# Substitutions in a minibinder against an archaeal ABC transporter ATPase

The surface covered by the binder combined hydrophobic side chains with many lysines and arginines, spread across helices, loops and a short strand. It belonged to an antimicrobial peptide ABC transporter ATPase from an unclassified Candidatus Bathyarchaeota organism.

Target sequence: MIGLKDVWVRYPDGVYGLRGVDLKFEGGFLAVLGPNGSGKTTMLKVMACILKPTRGSVFIRGVDPWALPEDKLLGLRRRHIYVQEKPKMLKGDVLYNVAYPLRLRGVSRDESHRRALEALEELRISRLAEFDAKRLSAGQARLVSIARAIAVNPEVILFDEPTAYLDRDNRRLVLELLKRLKDRGVGLVVASHVGEVAEIADEAITLEQGKITGRSRRKGGSEN

Starting 63-residue minibinder: DEIRELVKELKEYIKEVQEELRREMRRDDGDGDDIKELKEELEELNILLLQSYPPSPDEEVIV

The predicted pose of the binder on its target:
Amino acid sequence: MIGLKDVWVRYPDGVYGLRGVDLKFEGGFLAVLGPNGSGKTTMLKVMACILKPTRGSVFIRGVDPWALPEDKLLGLRRRHIYVQEKPKMLKGDVLYNVAYPLRLRGVSRDESHRRALEALEELRISRLAEFDAKRLSAGQARLVSIARAIAVNPEVILFDEPTAYLDRDNRRLVLELLKRLKDRGVGLVVASHVGEVAEIADEAITLEQGKITGRSRRKGGSEN
Amino acid sequence: DEIRELVKELKEYIKEVQEELRREMRRDDGDGDDIKELKEELEELNILLLQSYPPSPDEEVIV
């Protein structure tokens, strides 16, 4: 459960990313809708515990992450994975990129590679494992970034525009993956400006100028 | 040990990208696309580090 209570974020240039947001995310699939600049990215980063609010409170299972010692805050961050809109790859092959977060967490080299291959297989892109990660197409880089996120077995993944700039086939693959992750009990918070995400989400909110201006909830599995 | 070495390598890589970004921003004929790419790369590297190991207080973090 991730709770936001009267959350404000003001950047150094004076621009507000969020302007008094109240939200309760209890799992499932939340769509965060709105135009570019509406605060979607800011909200995801706050929920991922990588951006501290200027004002207001964040709660993860009832505890404010920013009141915790650094080692406990790190534990929450490791479970709430933020995936940016335009993913960038490290120098090296795809396998190295997918395994890298596991190695940073102390997983052995061999086990990191095994789990990274499993993540690539789940996305049906194991053939890319030895490819130079910096030479991937935009669609391939998107899928690899998702593999990297799922490889660490997170509780929540926060996707920033995961279908942006993708052709129809890759967009459909990403949407199907999101459905599978939800069915496995992974919490999903997906920022998007397109309605396709809202159609498969359990709940949707609309952001405008840093504020929630709309909410909707789908009934389980029956209708649009 | 291995984690410490990987973190050190990542921090060194972050510093290299930061320095390249600073050089590109100072150029009279600076390429806006190059600057954007470097900023996005820095964000990716900082997020990877932040989710695995917190930066020191004196380190520049782009989020």

All structures and changes in binding were predicted by computation, and none was checked by measurement. Each variant was made from the best design so far and compared with it.

## L50I

Binder L50, in the second helix, rested against target I50 and R77. After L50I, the binder was predicted to hold the target about as tightly as the starting design did. Isoleucine kept both contacts, suggesting that the branching of the side chain mattered little. Leucine was retained.

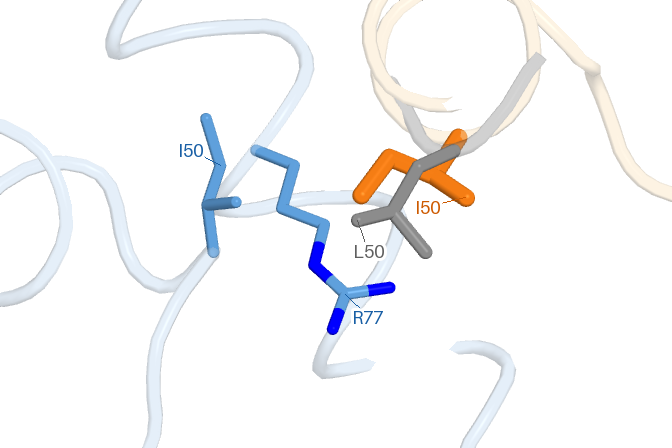
Binder L50I beside target I50 and R77, with the old side chain gray, the new one orange and target residues blue. Throughout, dashed lines are the polar contacts of just the one model drawn; a bond that most other predictions lack is treated as absent in the text.

## E44F

Binder E44, in the second helix, formed a salt bridge with target R148, lay against K88, and hydrogen-bonded to Q84 and the K88 backbone. After E44F, the binder was expected to bind far more tightly, and this became the best design so far.

Phenylalanine packed against target K88, M89, L90 and R148, while its backbone hydrogen-bonded to Q84. The ring probably buried enough nonpolar surface, including the hydrocarbon portions of lysine and arginine, to outweigh the lost salt bridge.

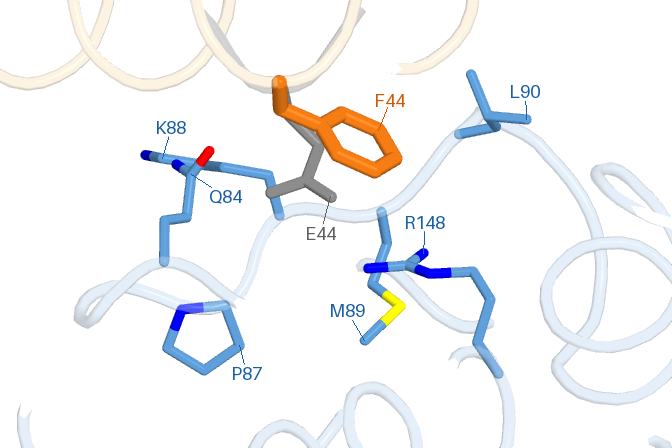
E44F among target Q84, P87, K88, M89, L90 and R148.

## E37D

With F44 in place, binder E37 in the second helix only grazed target K88. The prediction for E37D was probably no real difference in affinity, and it was set aside. Aspartate also grazed K88, so one marginal contact apparently replaced another.

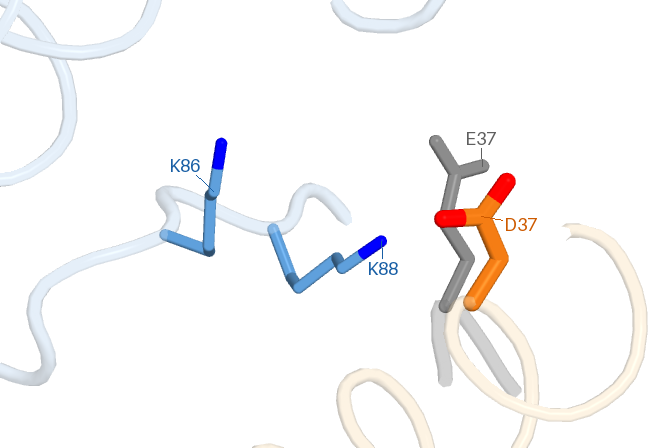
E37D near target K86 and K88.

## Q51S

Binder Q51, late in the second helix, hydrogen-bonded through its backbone to target R78. The Q51S form was predicted to perform on a par with the best design so far. Serine preserved the bond, which did not involve the side chain. Glutamine stayed.

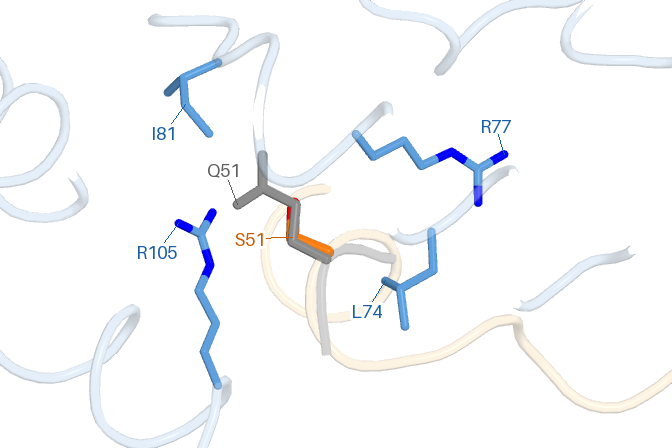
Q51S with target L74, R77, I81 and R105.

## E40D

Binder E40, in the second helix, touched target K86, formed a salt bridge with K88 and bonded through its backbone to Q84. For E40D, computed binding was unchanged, and the substitution was dropped. The shorter aspartate lost the salt bridge but kept the other contacts, suggesting that this charge pair contributed little.

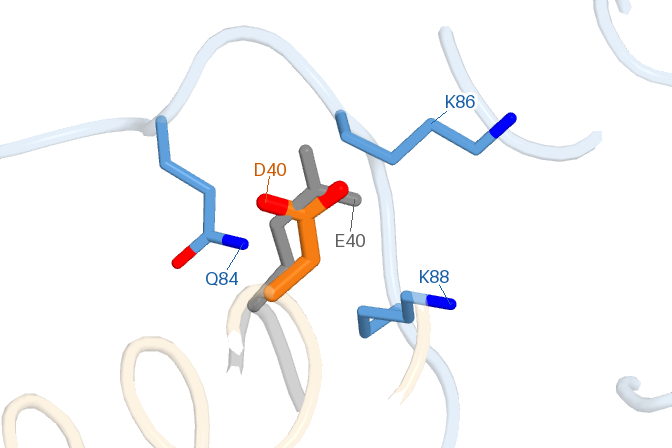
E40D beside target Q84, K86 and K88.

## E40Q

E40Q placed a neutral amide where binder E40 had met target Q84, K86 and K88. This variant was modelled to bind just like the best design so far and was not kept. Only the K86 contact remained, so the backbone hydrogen bond also appeared dispensable.

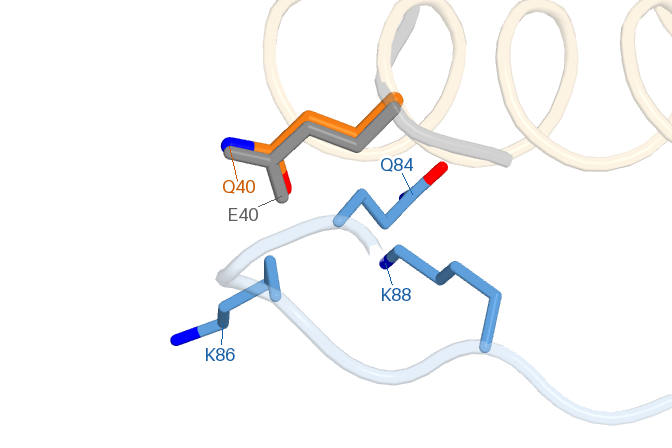
E40Q beside target Q84, K86 and K88.

## E40V

E40V replaced the same glutamate, the partner of target K88, with a small hydrophobic residue. The binder was predicted to hold on about as tightly as before, and E40 remained. Valine leaned on target K88 and kept the backbone bond to Q84. The position evidently tolerated varied chemistry.

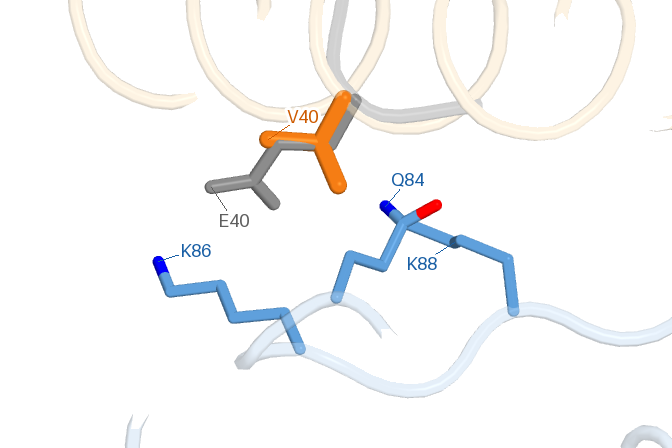
E40V beside target Q84, K86 and K88.

## E37H

E37H put an imidazole ring where binder E37 had brushed target K88. By prediction, the variant likely bound as before, and it was set aside. Histidine made equally scant contact, probably too little for its chemistry to matter.

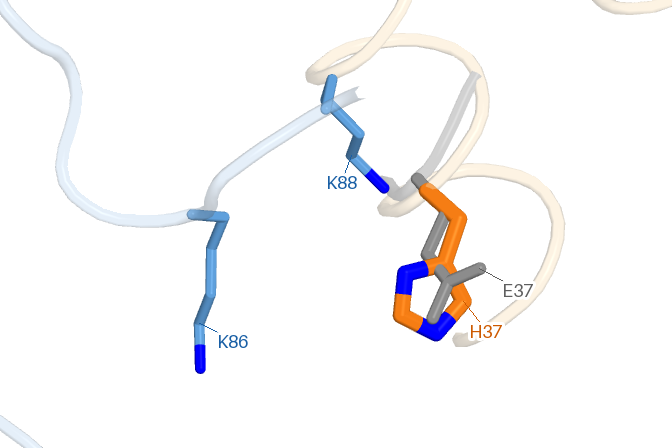
E37H near target K86 and K88.

## E43Q

Binder E43, in the second helix, formed a salt bridge with target K45. The computed reading of E43Q was probably no real change in affinity, so glutamate stayed. Glutamine hydrogen-bonded to target K45 and Q84, which may have offset the lost charge pair, although contacts elsewhere shifted too.

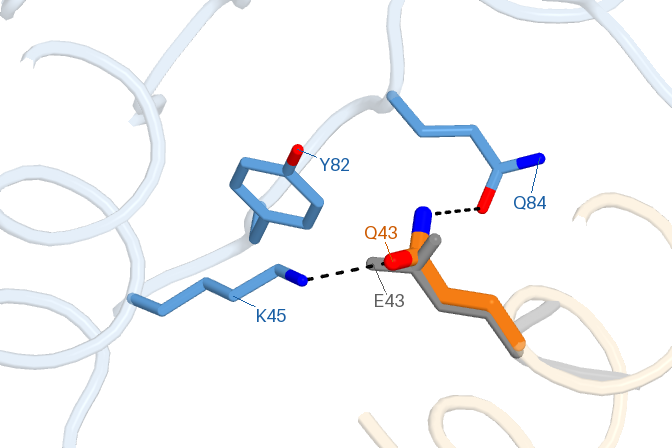
E43Q with target K45, Y82 and Q84.

## L10M

Binder L10, in the first helix, scarcely reached target Y100. The L10M form was predicted to match the best design so far and was not adopted. Methionine settled against target L90 and Y100, but among other shifts, binder Y13 lost its contact with L90. Gains and losses may have cancelled.

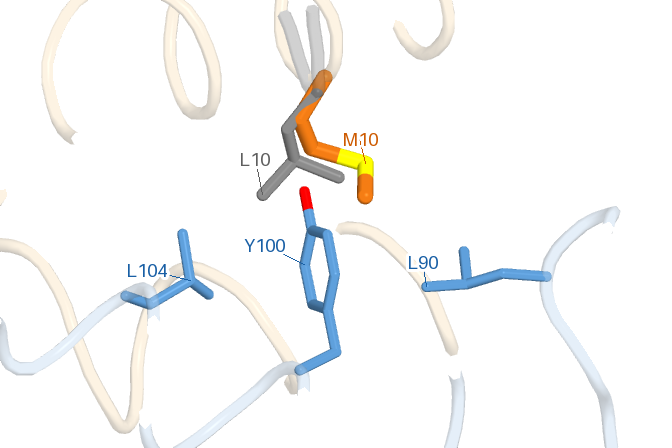
L10M with target L90, Y100 and L104.

## F44L

Binder F44 lay against target K88, M89, L90 and R148, with a backbone bond to Q84. For F44L, computed binding was weakened relative to the best design so far, and phenylalanine was retained.

Leucine touched target K88 and R148 but lost M89, L90 and the bond to Q84. Hydrophobicity alone therefore seemed insufficient. Of the three residues tried here, only phenylalanine reached M89 and L90, which probably explained its advantage.

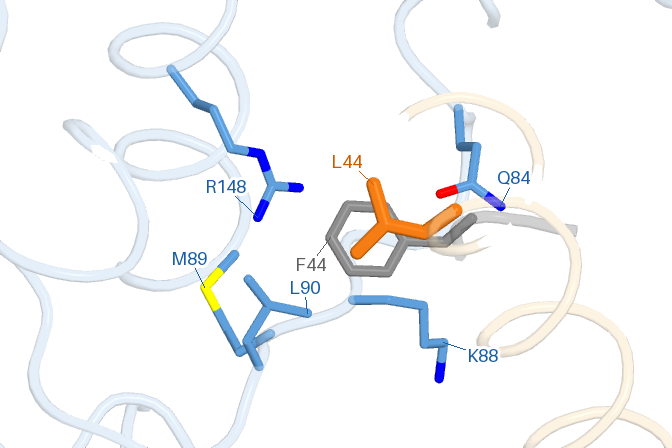
F44L among target Q84, K88, M89, L90 and R148.

## S52N

Binder S52, at the end of the second helix, touched target L104 and bonded through its backbone to R78. With S52N, the binder was predicted to bind more tightly, and the substitution joined E44F in the best design so far.

Asparagine kept both contacts, added packing against target P101 and R105, and hydrogen-bonded to R105. Its longer polar side chain probably reached partners that serine could not. Nearby changes may also have contributed, as binder Q51 traded its bond to target R78 for contacts with I81 and the H80 backbone.

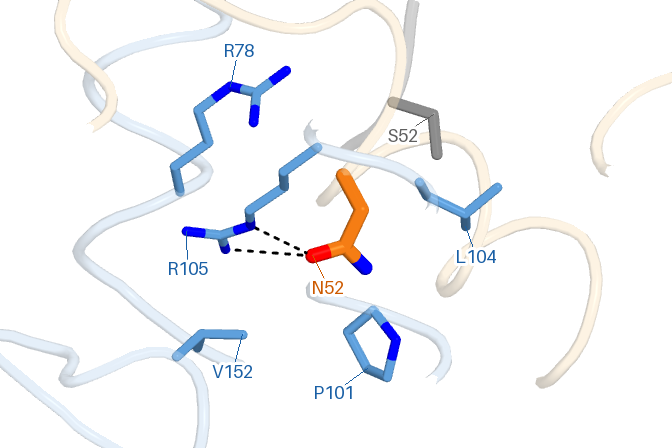
S52N among target R78, P101, L104, R105 and V152.

## L50M

Binder L50 still rested on target I50 and R77. After L50M, the predicted hold on the target was about as tight as before, and leucine stayed. Methionine touched only target I50, suggesting that the R77 contact was not essential.

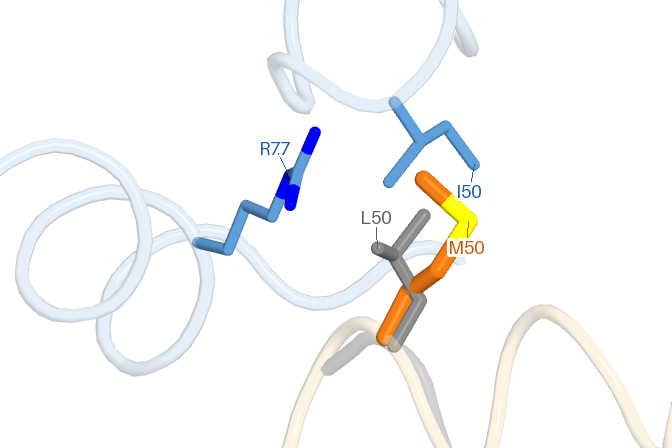
Binder L50M beside target I50 and R77.

## V63F

Binder V63, at the tip of the C-terminal loop, had no persistent contact with the target. After V63F, the binder was expected to bind as before, and valine was kept. Phenylalanine found no lasting partner either, so its ring presumably buried little target surface.

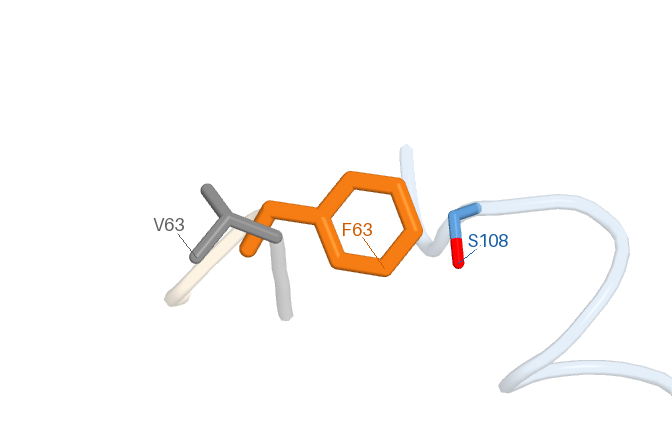
V63F near target S108.

## E37D in the N52 background

In the design carrying N52, binder E37 formed a salt bridge with target K88. A repeat of E37D was predicted to make no real difference to affinity and was dropped. Aspartate only brushed K88, implying that this bridge added little.

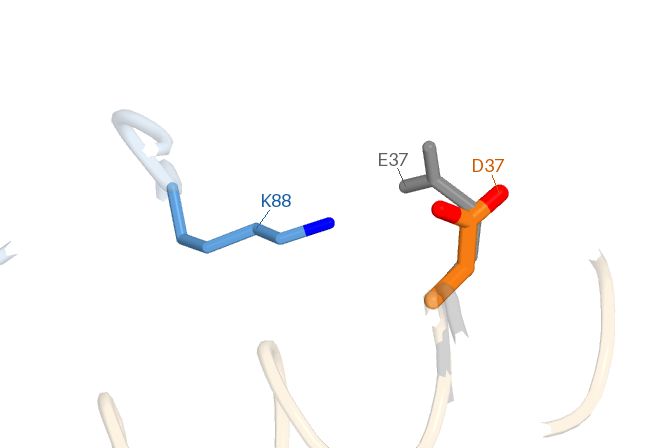
E37D near target K88.

## I3A

Binder I3, early in the first helix, lay against target G106. The I3A form was modelled to perform on a par with the best design so far, and isoleucine stayed. Alanine merely skimmed target R103, L104 and G106, so bulk here appeared unnecessary.

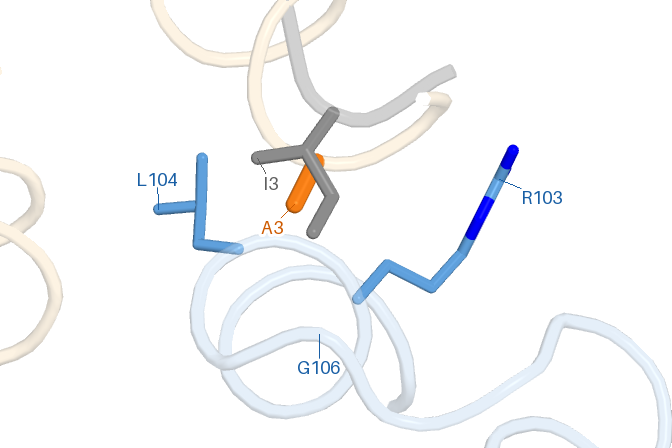
I3A with target R103, L104 and G106.

## G30A

Binder G30, in the loop between the helices, made no stable contact with the target. For G30A, computed binding was unchanged, and glycine was retained. Alanine made none either, consistent with a position outside the interface.

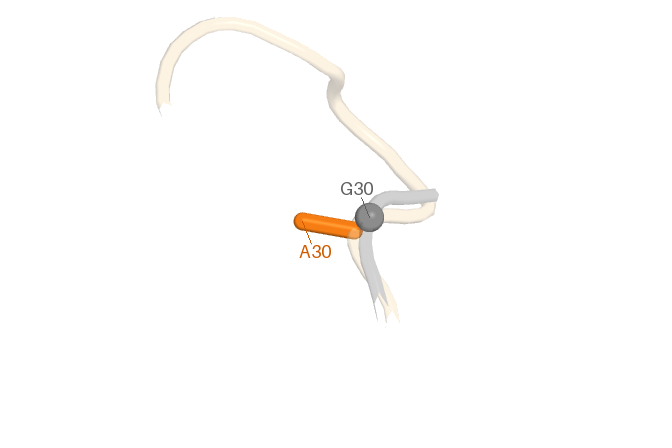
G30A, with no target residue close enough to be drawn.

## The design with E44F and S52N

The best design overall carried E44F and S52N. It was predicted to bind far better than the starting design, and its interface was modelled with confidence.

Final sequence: DEIRELVKELKEYIKEVQEELRREMRRDDGDGDDIKELKEELEFLNILLLQNYPPSPDEEVIV

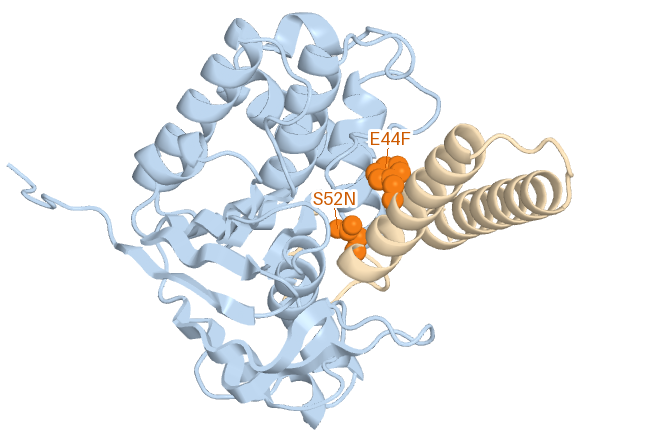
The final complex, with the target pale blue, the binder pale orange and the substituted side chains F44 and N52 as orange spheres.

## What the target wanted from a binder

Above all, the predictions favored a large aromatic side chain at binder position 44, reaching target M89 and L90 as well as K88 and R148. At position 52 they favored asparagine, whose amide could hydrogen-bond to target R105 while the residue packed against P101 and L104.

Hydrophobic contacts accompanied these sites: binder I47 met target I50 and Y82, binder L48 met target L90 and Y100, and binder L6 met target Y100, R103 and L104. These positions were never varied, so their preferences remained untested. Binder position 50 accepted leucine, isoleucine or methionine.

Although the target surface was rich in positive charge, binder positions 37, 40 and 43 could each lose their negative charge without a clear predicted cost. Added bulk at positions 30 and 63 brought no benefit. The predictions argued against glutamate or the smaller leucine at position 44, and against shortening position 52 to serine.